Side chains at the interface of a minibinder and a plant FHA domain protein

The target is a PNK FHA domain-containing protein from flowering plants (Mesangiospermae), and the sequence used here may be just one domain of it.

Target sequence: MFSIGDVKSHYKGANLLPKWKAFQTTIYLERVEGLLDSKKIAAFDFDGCLAKTNVKRVGANAWSLMYPSIPEKLQSLYNDGYKLVIFTNESNIERWKNKRQTAVGSKIGRLAGFIKLAKVPIQVFIACGFNASTIDPYRKPNIGMWSLLKNHFNSGLPIDMDKSFYVGDAAGREKDHSDADIKFAQAIGLKFYVPEEFFSV

The binder is a helical miniprotein of 84 residues, starting from this sequence: SALEEESRKKSLPEKLKSYREAYEDFKQAIKNMKEAFREAMRKAKAEKSKKKSREEIKKTRKIFKHEMKDIFNEFGELVREIFV

Folding the sequences together gives this model.
Amino acid sequence: MFSIGDVKSHYKGANLLPKWKAFQTTIYLERVEGLLDSKKIAAFDFDGCLAKTNVKRVGANAWSLMYPSIPEKLQSLYNDGYKLVIFTNESNIERWKNKRQTAVGSKIGRLAGFIKLAKVPIQVFIACGFNASTIDPYRKPNIGMWSLLKNHFNSGLPIDMDKSFYVGDAAGREKDHSDADIKFAQAIGLKFYVPEEFFSV
Amino acid sequence: SALEEESRKKSLPEKLKSYREAYEDFKQAIKNMKEAFREAMRKAKAEKSKKKSREEIKKTRKIFKHEMKDIFNEFGELVREIFV
Repeated sequence: MFSIGDVKSHYKGANLLPKWKAFQTTIYLERVEGLLDSKKIAAFDFDGCLAKTNVKRVGANAWSLMYPSIPEKLQSLYNDGYKLVIFTNESNIERWKNKRQTAVGSKIGRLAGFIKLAKVPIQVFIACGFNASTIDPYRKPNIGMWSLLKNHFNSGLPIDMDKSFYVGDAAGREKDHSDADIKFAQAIGLKFYVPEEFFSV
Repeated sequence: SALEEESRKKSLPEKLKSYREAYEDFKQAIKNMKEAFREAMRKAKAEKSKKKSREEIKKTRKIFKHEMKDIFNEFGELVREIFV
């Protein structure tokens, strides 16, 4: 159960940037100025959805926009009263107990850089667990990050499921590496889009 | 400050200790992934529908291959960082 007394400013010894907090096996971005709580949720995966990562490079700068239209589309959603949310899995934060600072720094740095470029408030949840057969309630397709949002990070507003949606690249298609995103949306009951349906231009 | 961090690079014994720690994490990550794969495969083979079972087996293999590649790639990056 979420409790503010269990929130930490570090993830298992790894330092977090200001405004980033840890709770159990999640890292989240604390509420920032301008962030809307809303009945309408526009939720997104990160890697392969909003950003492509450079596998040959390490660090906070090893990413680029997946589509050039992303900042404008997110700004439009925000202006239409949507709460913008990122739900992302990041296995390397848990895998490398002796090198966790590097993994945390890389993931948070990429997210922070993306948000700065998009110029719109976004609530972020990172599930740090590293395999789906381990019972980590937060790692997609498990719905723990959605439950955190719904119960504790949306001012108790009931969510309009007809207007809310999730966008992710792991849809179980032949070329996809998994189906975690579509199964996450299905378990919640959210409408689901792949990024090219949502952002293509 | 980046020059200070480089000039304070660990001695060879310290680098070898760091490598051994990363290697222990790597071995545990591989073991955990193989265990997760075995369990996911058991569940996939237990599906009532033969068609759904075949689909889940295929998905499980794809996930396993992807995760194993990610583990090996990240270990390689960590080793390079230790011995810079």

The site on the target is mostly loops, taking in V55 to G59, F130 to S133 and G172 to D179, along with a partly helical stretch from S91 to S106. All structures and changes in binding described here are computed predictions, unconfirmed by measurement. Each design makes substitutions in the binder and is compared with the parent, meaning the best design so far.

Q: How would you characterise the effect of D25V/N32R/E39D on binding?

A: Very unfavourable: predicted binding suffers badly, and the parent stays. In the parent's second helix, D25 hydrogen bonds to the backbone of target K97 and N98 and to the N98 side chain. Binder N32 rests on target F130, while binder E39 grazes target S133. Valine cannot make the aspartate's hydrogen bonds, a plausible cause, but the variant cannot be placed reliably and the three effects are inseparable.

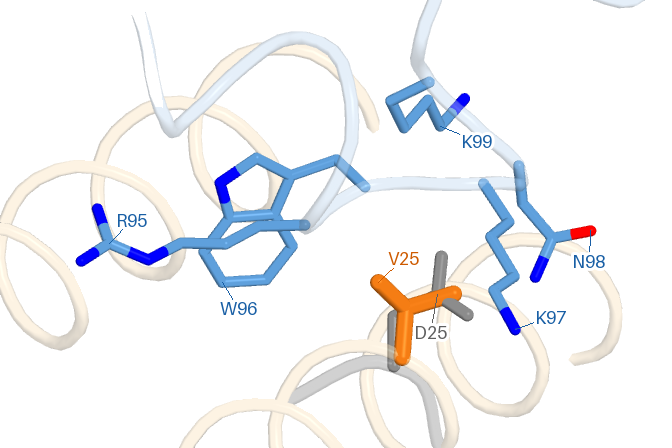
D25V is laid onto the parent's pose, with the old side chain gray, the new one orange and target R95, W96, K97, N98 and K99 blue. In every panel, a dashed line is a polar contact in that particular model; the description keeps to bonds found in a majority of the models.

Q: Does the K58R/H66E/E77L design bind less or more avidly than the parent?

A: Far less avidly, by prediction, so it is dropped. In the parent's third helix, K58 forms a salt bridge with target E174, H66 lies against target H177, and E77 meets target V58. The variant has no trustworthy pose. A glutamate at 66 might be repelled by the acidic loop around target H177, though that substitution is not tested alone.

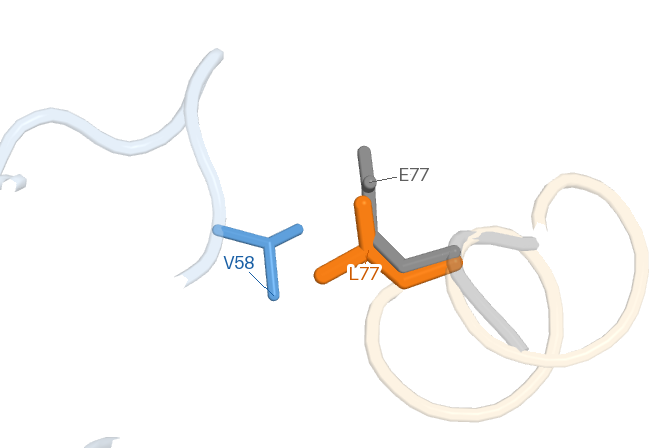
E77L is overlaid on the parent's pose beside target V58.

Q: Which direction does the affinity move with S18A?

A: Nowhere; predicted affinity stays put, and so does the parent. Binder S18, in the second helix, has no lasting target contact here, and alanine only brushes target N98. Little seems to be lost or gained.

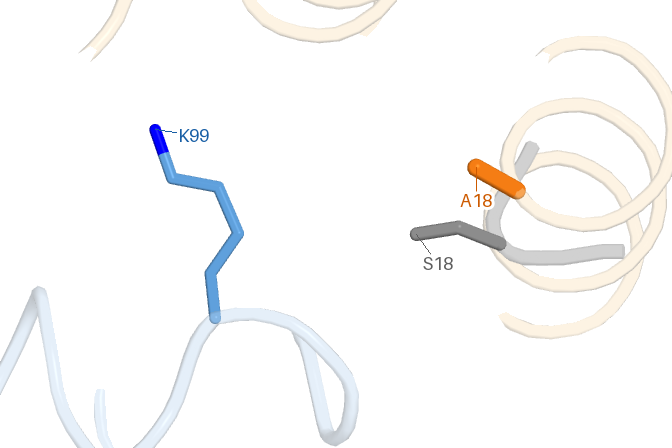
S18A is shown with target K99.

Q: Can you tell me whether E77A improves or worsens binding?

A: It greatly improves predicted binding, and this design becomes the parent. The binder's glutamate lay against the nonpolar target V58, whereas alanine meets target R57. Binder L78 now reaches target V58, and binder A22 and D25 gain contacts with target K99, although a few contacts lapse elsewhere. Removing a charge from beside a hydrophobic group probably lets the helices settle better. Leucine also removed that charge, but its companion substitutions may have masked any benefit.

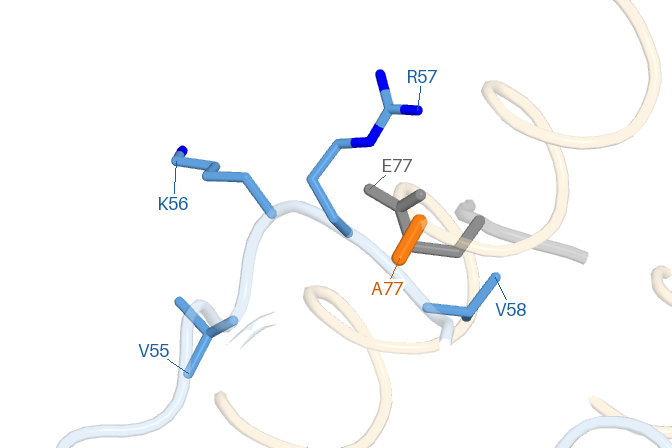
E77A is shown with target V55, K56, R57 and V58.

Q: What is your call on E4D/A22G/D70L: keep, cut or indifferent?

A: Cut; modelled binding worsens. In the binder's first helix, the shorter D4 loses the salt bridge E4 made with target R57. Glycine at 22 lacks the methyl group that rested on target K99, and leucine at 70 gives up a salt bridge with target R95. Any of these losses could contribute.

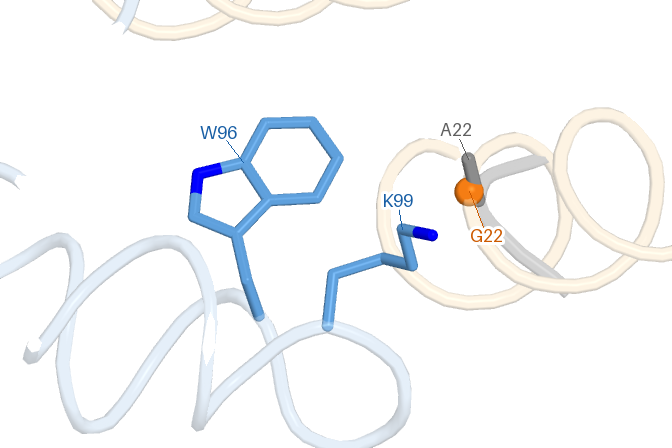
A22G is shown with target W96 and K99.

Q: What effect does E24Q have on binding?

A: An unfavourable one: predicted binding suffers, so E24 stays. This second-helix glutamate only skims target N98, and glutamine makes no steady contact. Binder N73, A77 and L78 also lose their packing against target V55, R57 and V58. The local contacts do not explain that distant change.

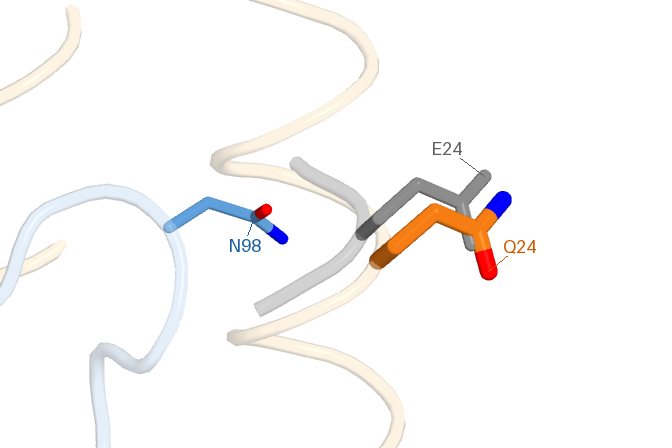
E24Q is shown with target N98.

Q: Would M33E/E74Y/A77Y bind less or more avidly than the parent?

A: More avidly, in the model, and all three are carried forward. Binder M33 had no stable partner, while E33 hydrogen bonds to target N131. Binder Y74 keeps the glutamate's contacts with target N92 and W96 and adds V58 and A103, a largely nonpolar patch that should suit an aromatic ring. Binder Y77 trades target R57 for V58, G59 and T102. This design alone cannot apportion the credit.

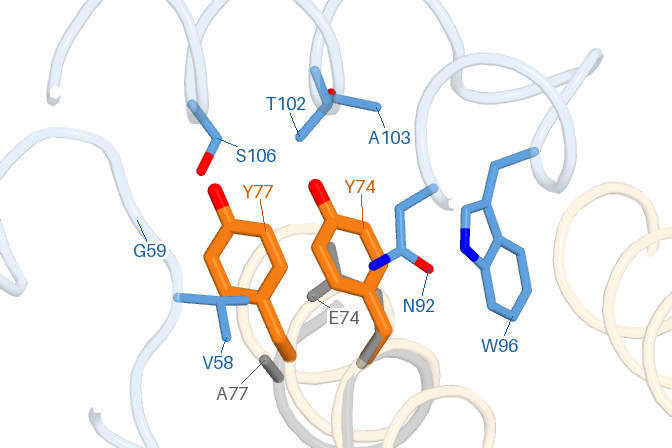
E74Y and A77Y are shown with target V58, G59, N92, W96, T102 and A103.

Q: Which way does the affinity move with Y77A?

A: Computed affinity stays about level, and the parent keeps Y77. Alanine gives up the ring's contacts with target V58, G59 and T102 and returns to target R57, which regains its salt bridge with binder E4. The tyrosine looks dispensable, suggesting that the preceding gain comes from M33E, E74Y or both.

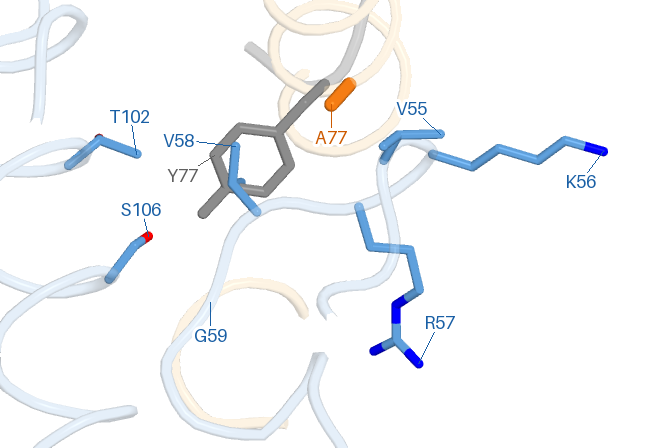
Y77A is shown with target V55 to G59, T102 and S106.

Q: Does N73I improve or worsen binding?

A: Neither; the prediction looks neutral, and the parent is unchanged. Binder N73, in the third helix, touches target V55 and hydrogen bonds to its backbone. Isoleucine keeps only the packing. Either the hydrogen bond is worth little or the more hydrophobic contact makes up for it.

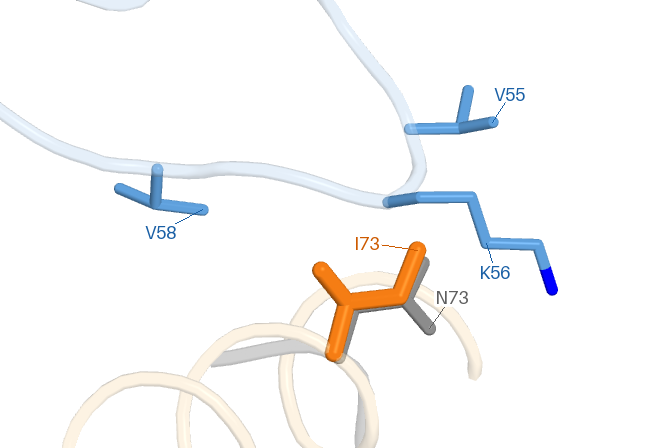
N73I is shown with target V55, K56 and V58.

Q: Can you give me a call on K59M: keep, cut or indifferent?

A: Indifferent; predicted binding is flat, so lysine stays. Binder K59 forms a salt bridge with target D179, while methionine lies along target G172, S178 and D179. Surface salt bridges compete with water and often add little, so broader packing may be a fair exchange.

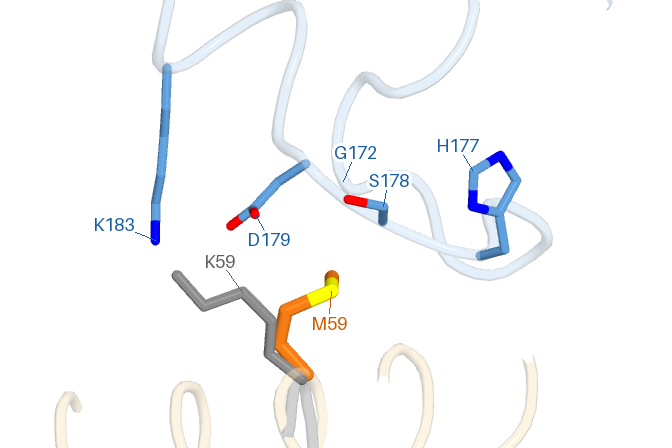
K59M is shown with target G172, H177, S178, D179 and K183.

Q: How would you describe the effect of E21Y/K59Y/D70Q?

A: Unfavourable: computed binding suffers, and the design is set aside. Binder Y21 preserves the hydrogen bond to target N98, which uses the binder's backbone. Binder Y59 swaps the salt bridge with target D179 for hydrogen bonds to the backbone of target G172 and R173. Binder Q70 loses the aspartate's hydrogen bond to target N92 and salt bridge with target R95. That loss echoes D70L and is a reasonable suspect, though neither substitution is isolated.

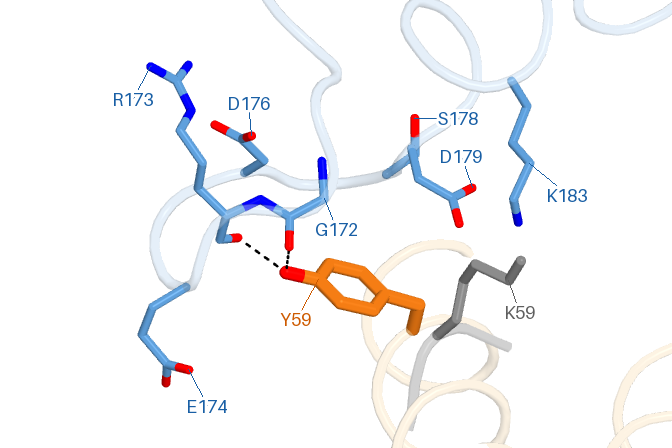
K59Y is shown with target G172, R173, E174, S178 and D179.

Q: May I ask whether A36G/E39V/R80Y binds less or more avidly than the parent?

A: About equally avidly, by prediction, and the parent stands. Glycine at binder position 36 loses the alanine's packing against target N131 and A132, and valine at 39 loosens the contact with target S133. Neither arginine nor tyrosine at 80 holds a target contact here. These positions appear peripheral.

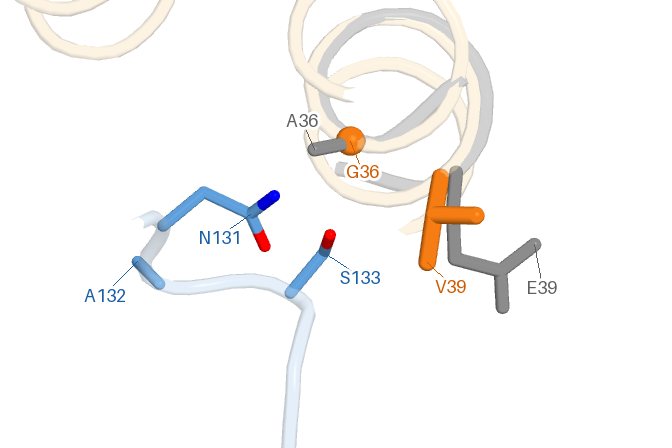
A36G and E39V are shown with target N131, A132 and S133.

Q: In which direction does N73D/Y77A/E81L move the affinity?

A: Upward, as computed, making this the new parent. Binder D73 loses the hydrogen bond to the target V55 backbone but lies against both V55 and K56, where the lysine's positive charge may suit it. Binder A77 also meets target K56, leaving the tyrosine's patch. Binder L81 lightly touches target V58 and T102, where E81 had no steady contact. Elsewhere, binder E33 gains a hydrogen bond to the target A132 backbone. No single contact clearly accounts for the gain.

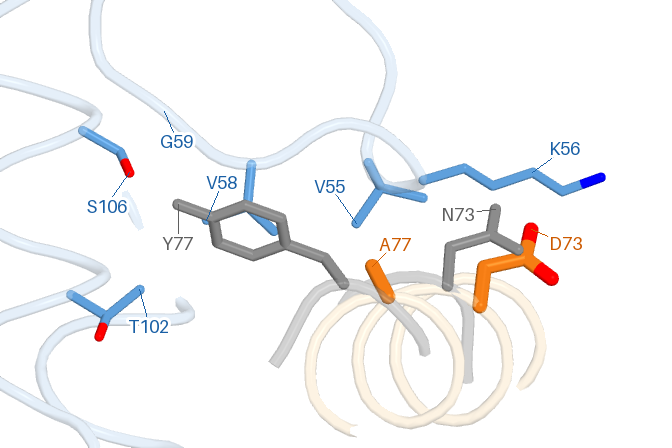
Y77A and N73D are shown with target V55, K56, V58, G59 and T102.

Q: Can you say whether A2E/D73N/Y74M improves or worsens binding?

A: Neither; it looks neutral in the model, and the parent is retained. Binder position 2 stays clear of the target, and N73 keeps target V55 while releasing K56. Binder M74 covers target V58, N92 and W96 as tyrosine does, exchanging V55 for A103. A long, flexible nonpolar side chain can apparently stand in for the ring.

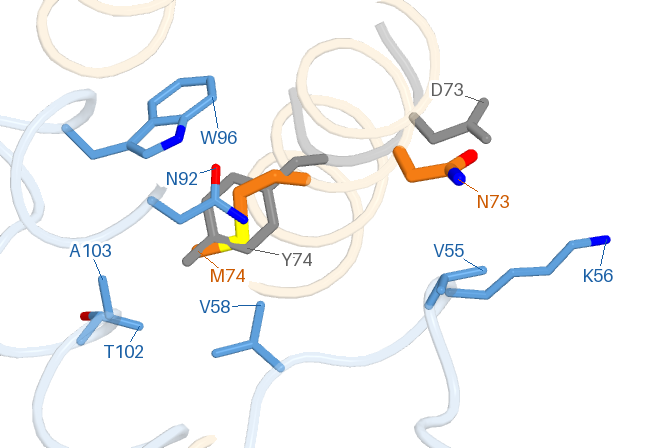
Y74M and D73N are shown with target V55, K56, V58, N92, W96 and A103.

Q: Keep, cut or indifferent: what is the call on D25N/I71V/Y74L?

A: Cut; predicted binding worsens sharply. Binder N25 still bonds to the backbone of target N98 but loses the bonds to its side chain and to the target K97 backbone. Asparagine replaces an accepting oxygen with a donor and removes the charge, which may spoil the fit to this loop. The smaller binder V71 also loses target W96, and binder L74 loses target V58, so the blame may be shared.

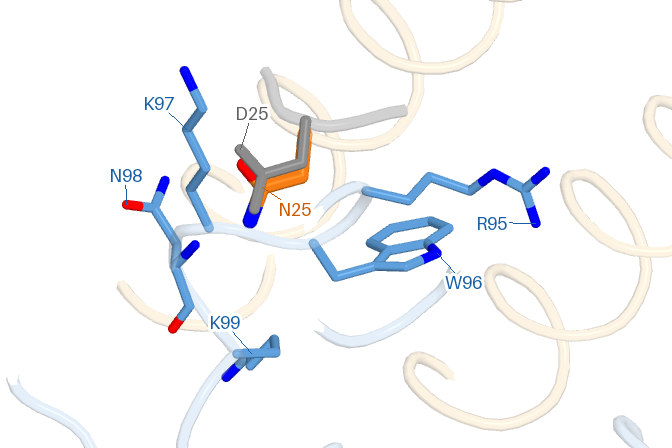
D25N is shown with target R95, W96, K97, N98 and K99.

Q: How does A2E/T60A/D73N affect binding?

A: Neutrally: predicted binding is essentially unaltered, and nothing is carried forward. Binder positions 2 and 60 have no steady target partner before or after. Binder N73 again lets go of target K56, while binder D70 regains a salt bridge with target R95. The charge at 73 therefore seems optional.

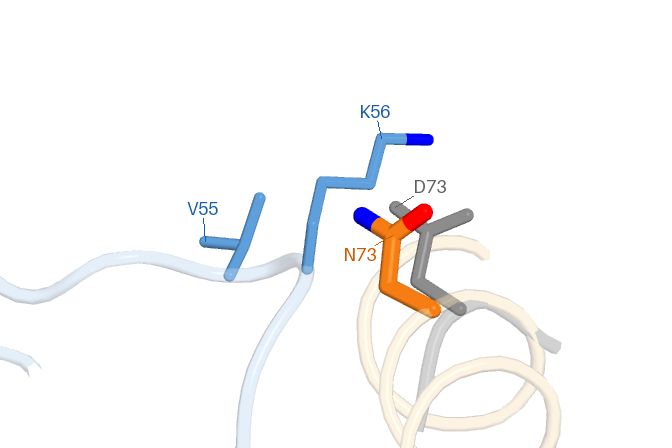
D73N is shown with target V55 and K56.

Q: Does D25Q/N32I/K58H bind less or more avidly than the parent?

A: Less avidly, according to the prediction, so the parent stays. Binder Q25 keeps the hydrogen bonds to the backbone of target K97 and N98 but loses the one to the N98 side chain. Nearby, binder E21 and A22 lose their contacts with target N98 and K99, perhaps because glutamine is longer. Binder I32 sits more fully on target F130 and A132, and binder H58 replaces the salt bridge to target E174 with a hydrogen bond. Position 25 is again a suspect, without being isolated.

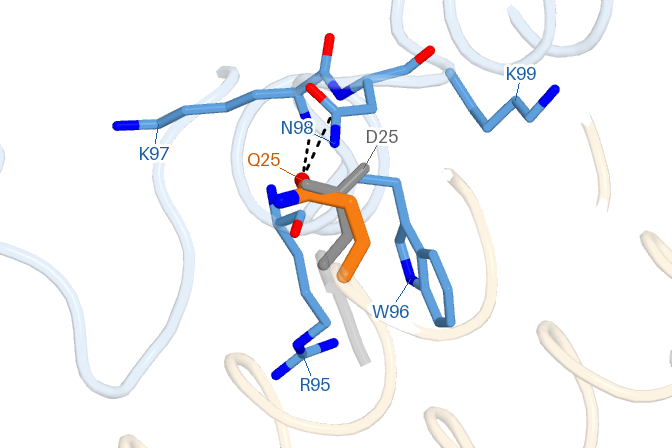
D25Q is shown with target R95, W96, K97, N98 and K99.

The best design overall is the one produced by N73D/Y77A/E81L. It differs from the start by M33E/N73D/E74Y/E77A/E81L and is predicted to bind far better, with a confidently modelled interface.

Final sequence: SALEEESRKKSLPEKLKSYREAYEDFKQAIKNEKEAFREAMRKAKAEKSKKKSREEIKKTRKIFKHEMKDIFDYFGALVRLIFV

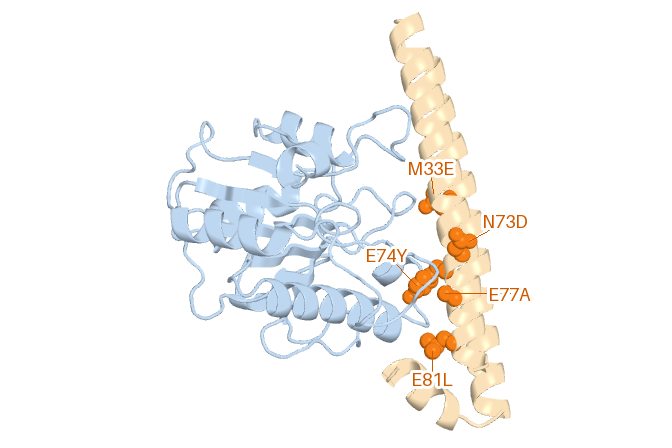
The final complex is shown with the target pale blue, the binder pale orange and the side chains that differ from the start as orange spheres.

The predictions favour a binder built around target R95 to K99. Binder F26, I71, Y74, F75 and L78 surround target W96 with hydrophobic side chains, while binder D25 hydrogen bonds to the adjoining loop. Position 74 suits a large, uncharged residue, tyrosine or methionine, that reaches both target W96 and V58. Acidic binder residues suit target R95: E33 and E67 pair with it, and E33 also bonds to target N131 and A132. Binder K58, K59, K62 and H66 line the acidic loop around target E174 to D179, with methionine tolerated at 59.

The clearest thing to avoid is glutamate at binder position 77, where alanine is predicted to do far better and tyrosine about as well as alanine. The predictions also favour keeping binder E24, for reasons the contacts leave unclear. Every design replacing binder D25, K58 or D70 fares worse, though always with other substitutions present, so these are prudent to preserve. Binder positions 2, 18, 36, 60, 73 and 80 appear tolerant of the substitutions tried.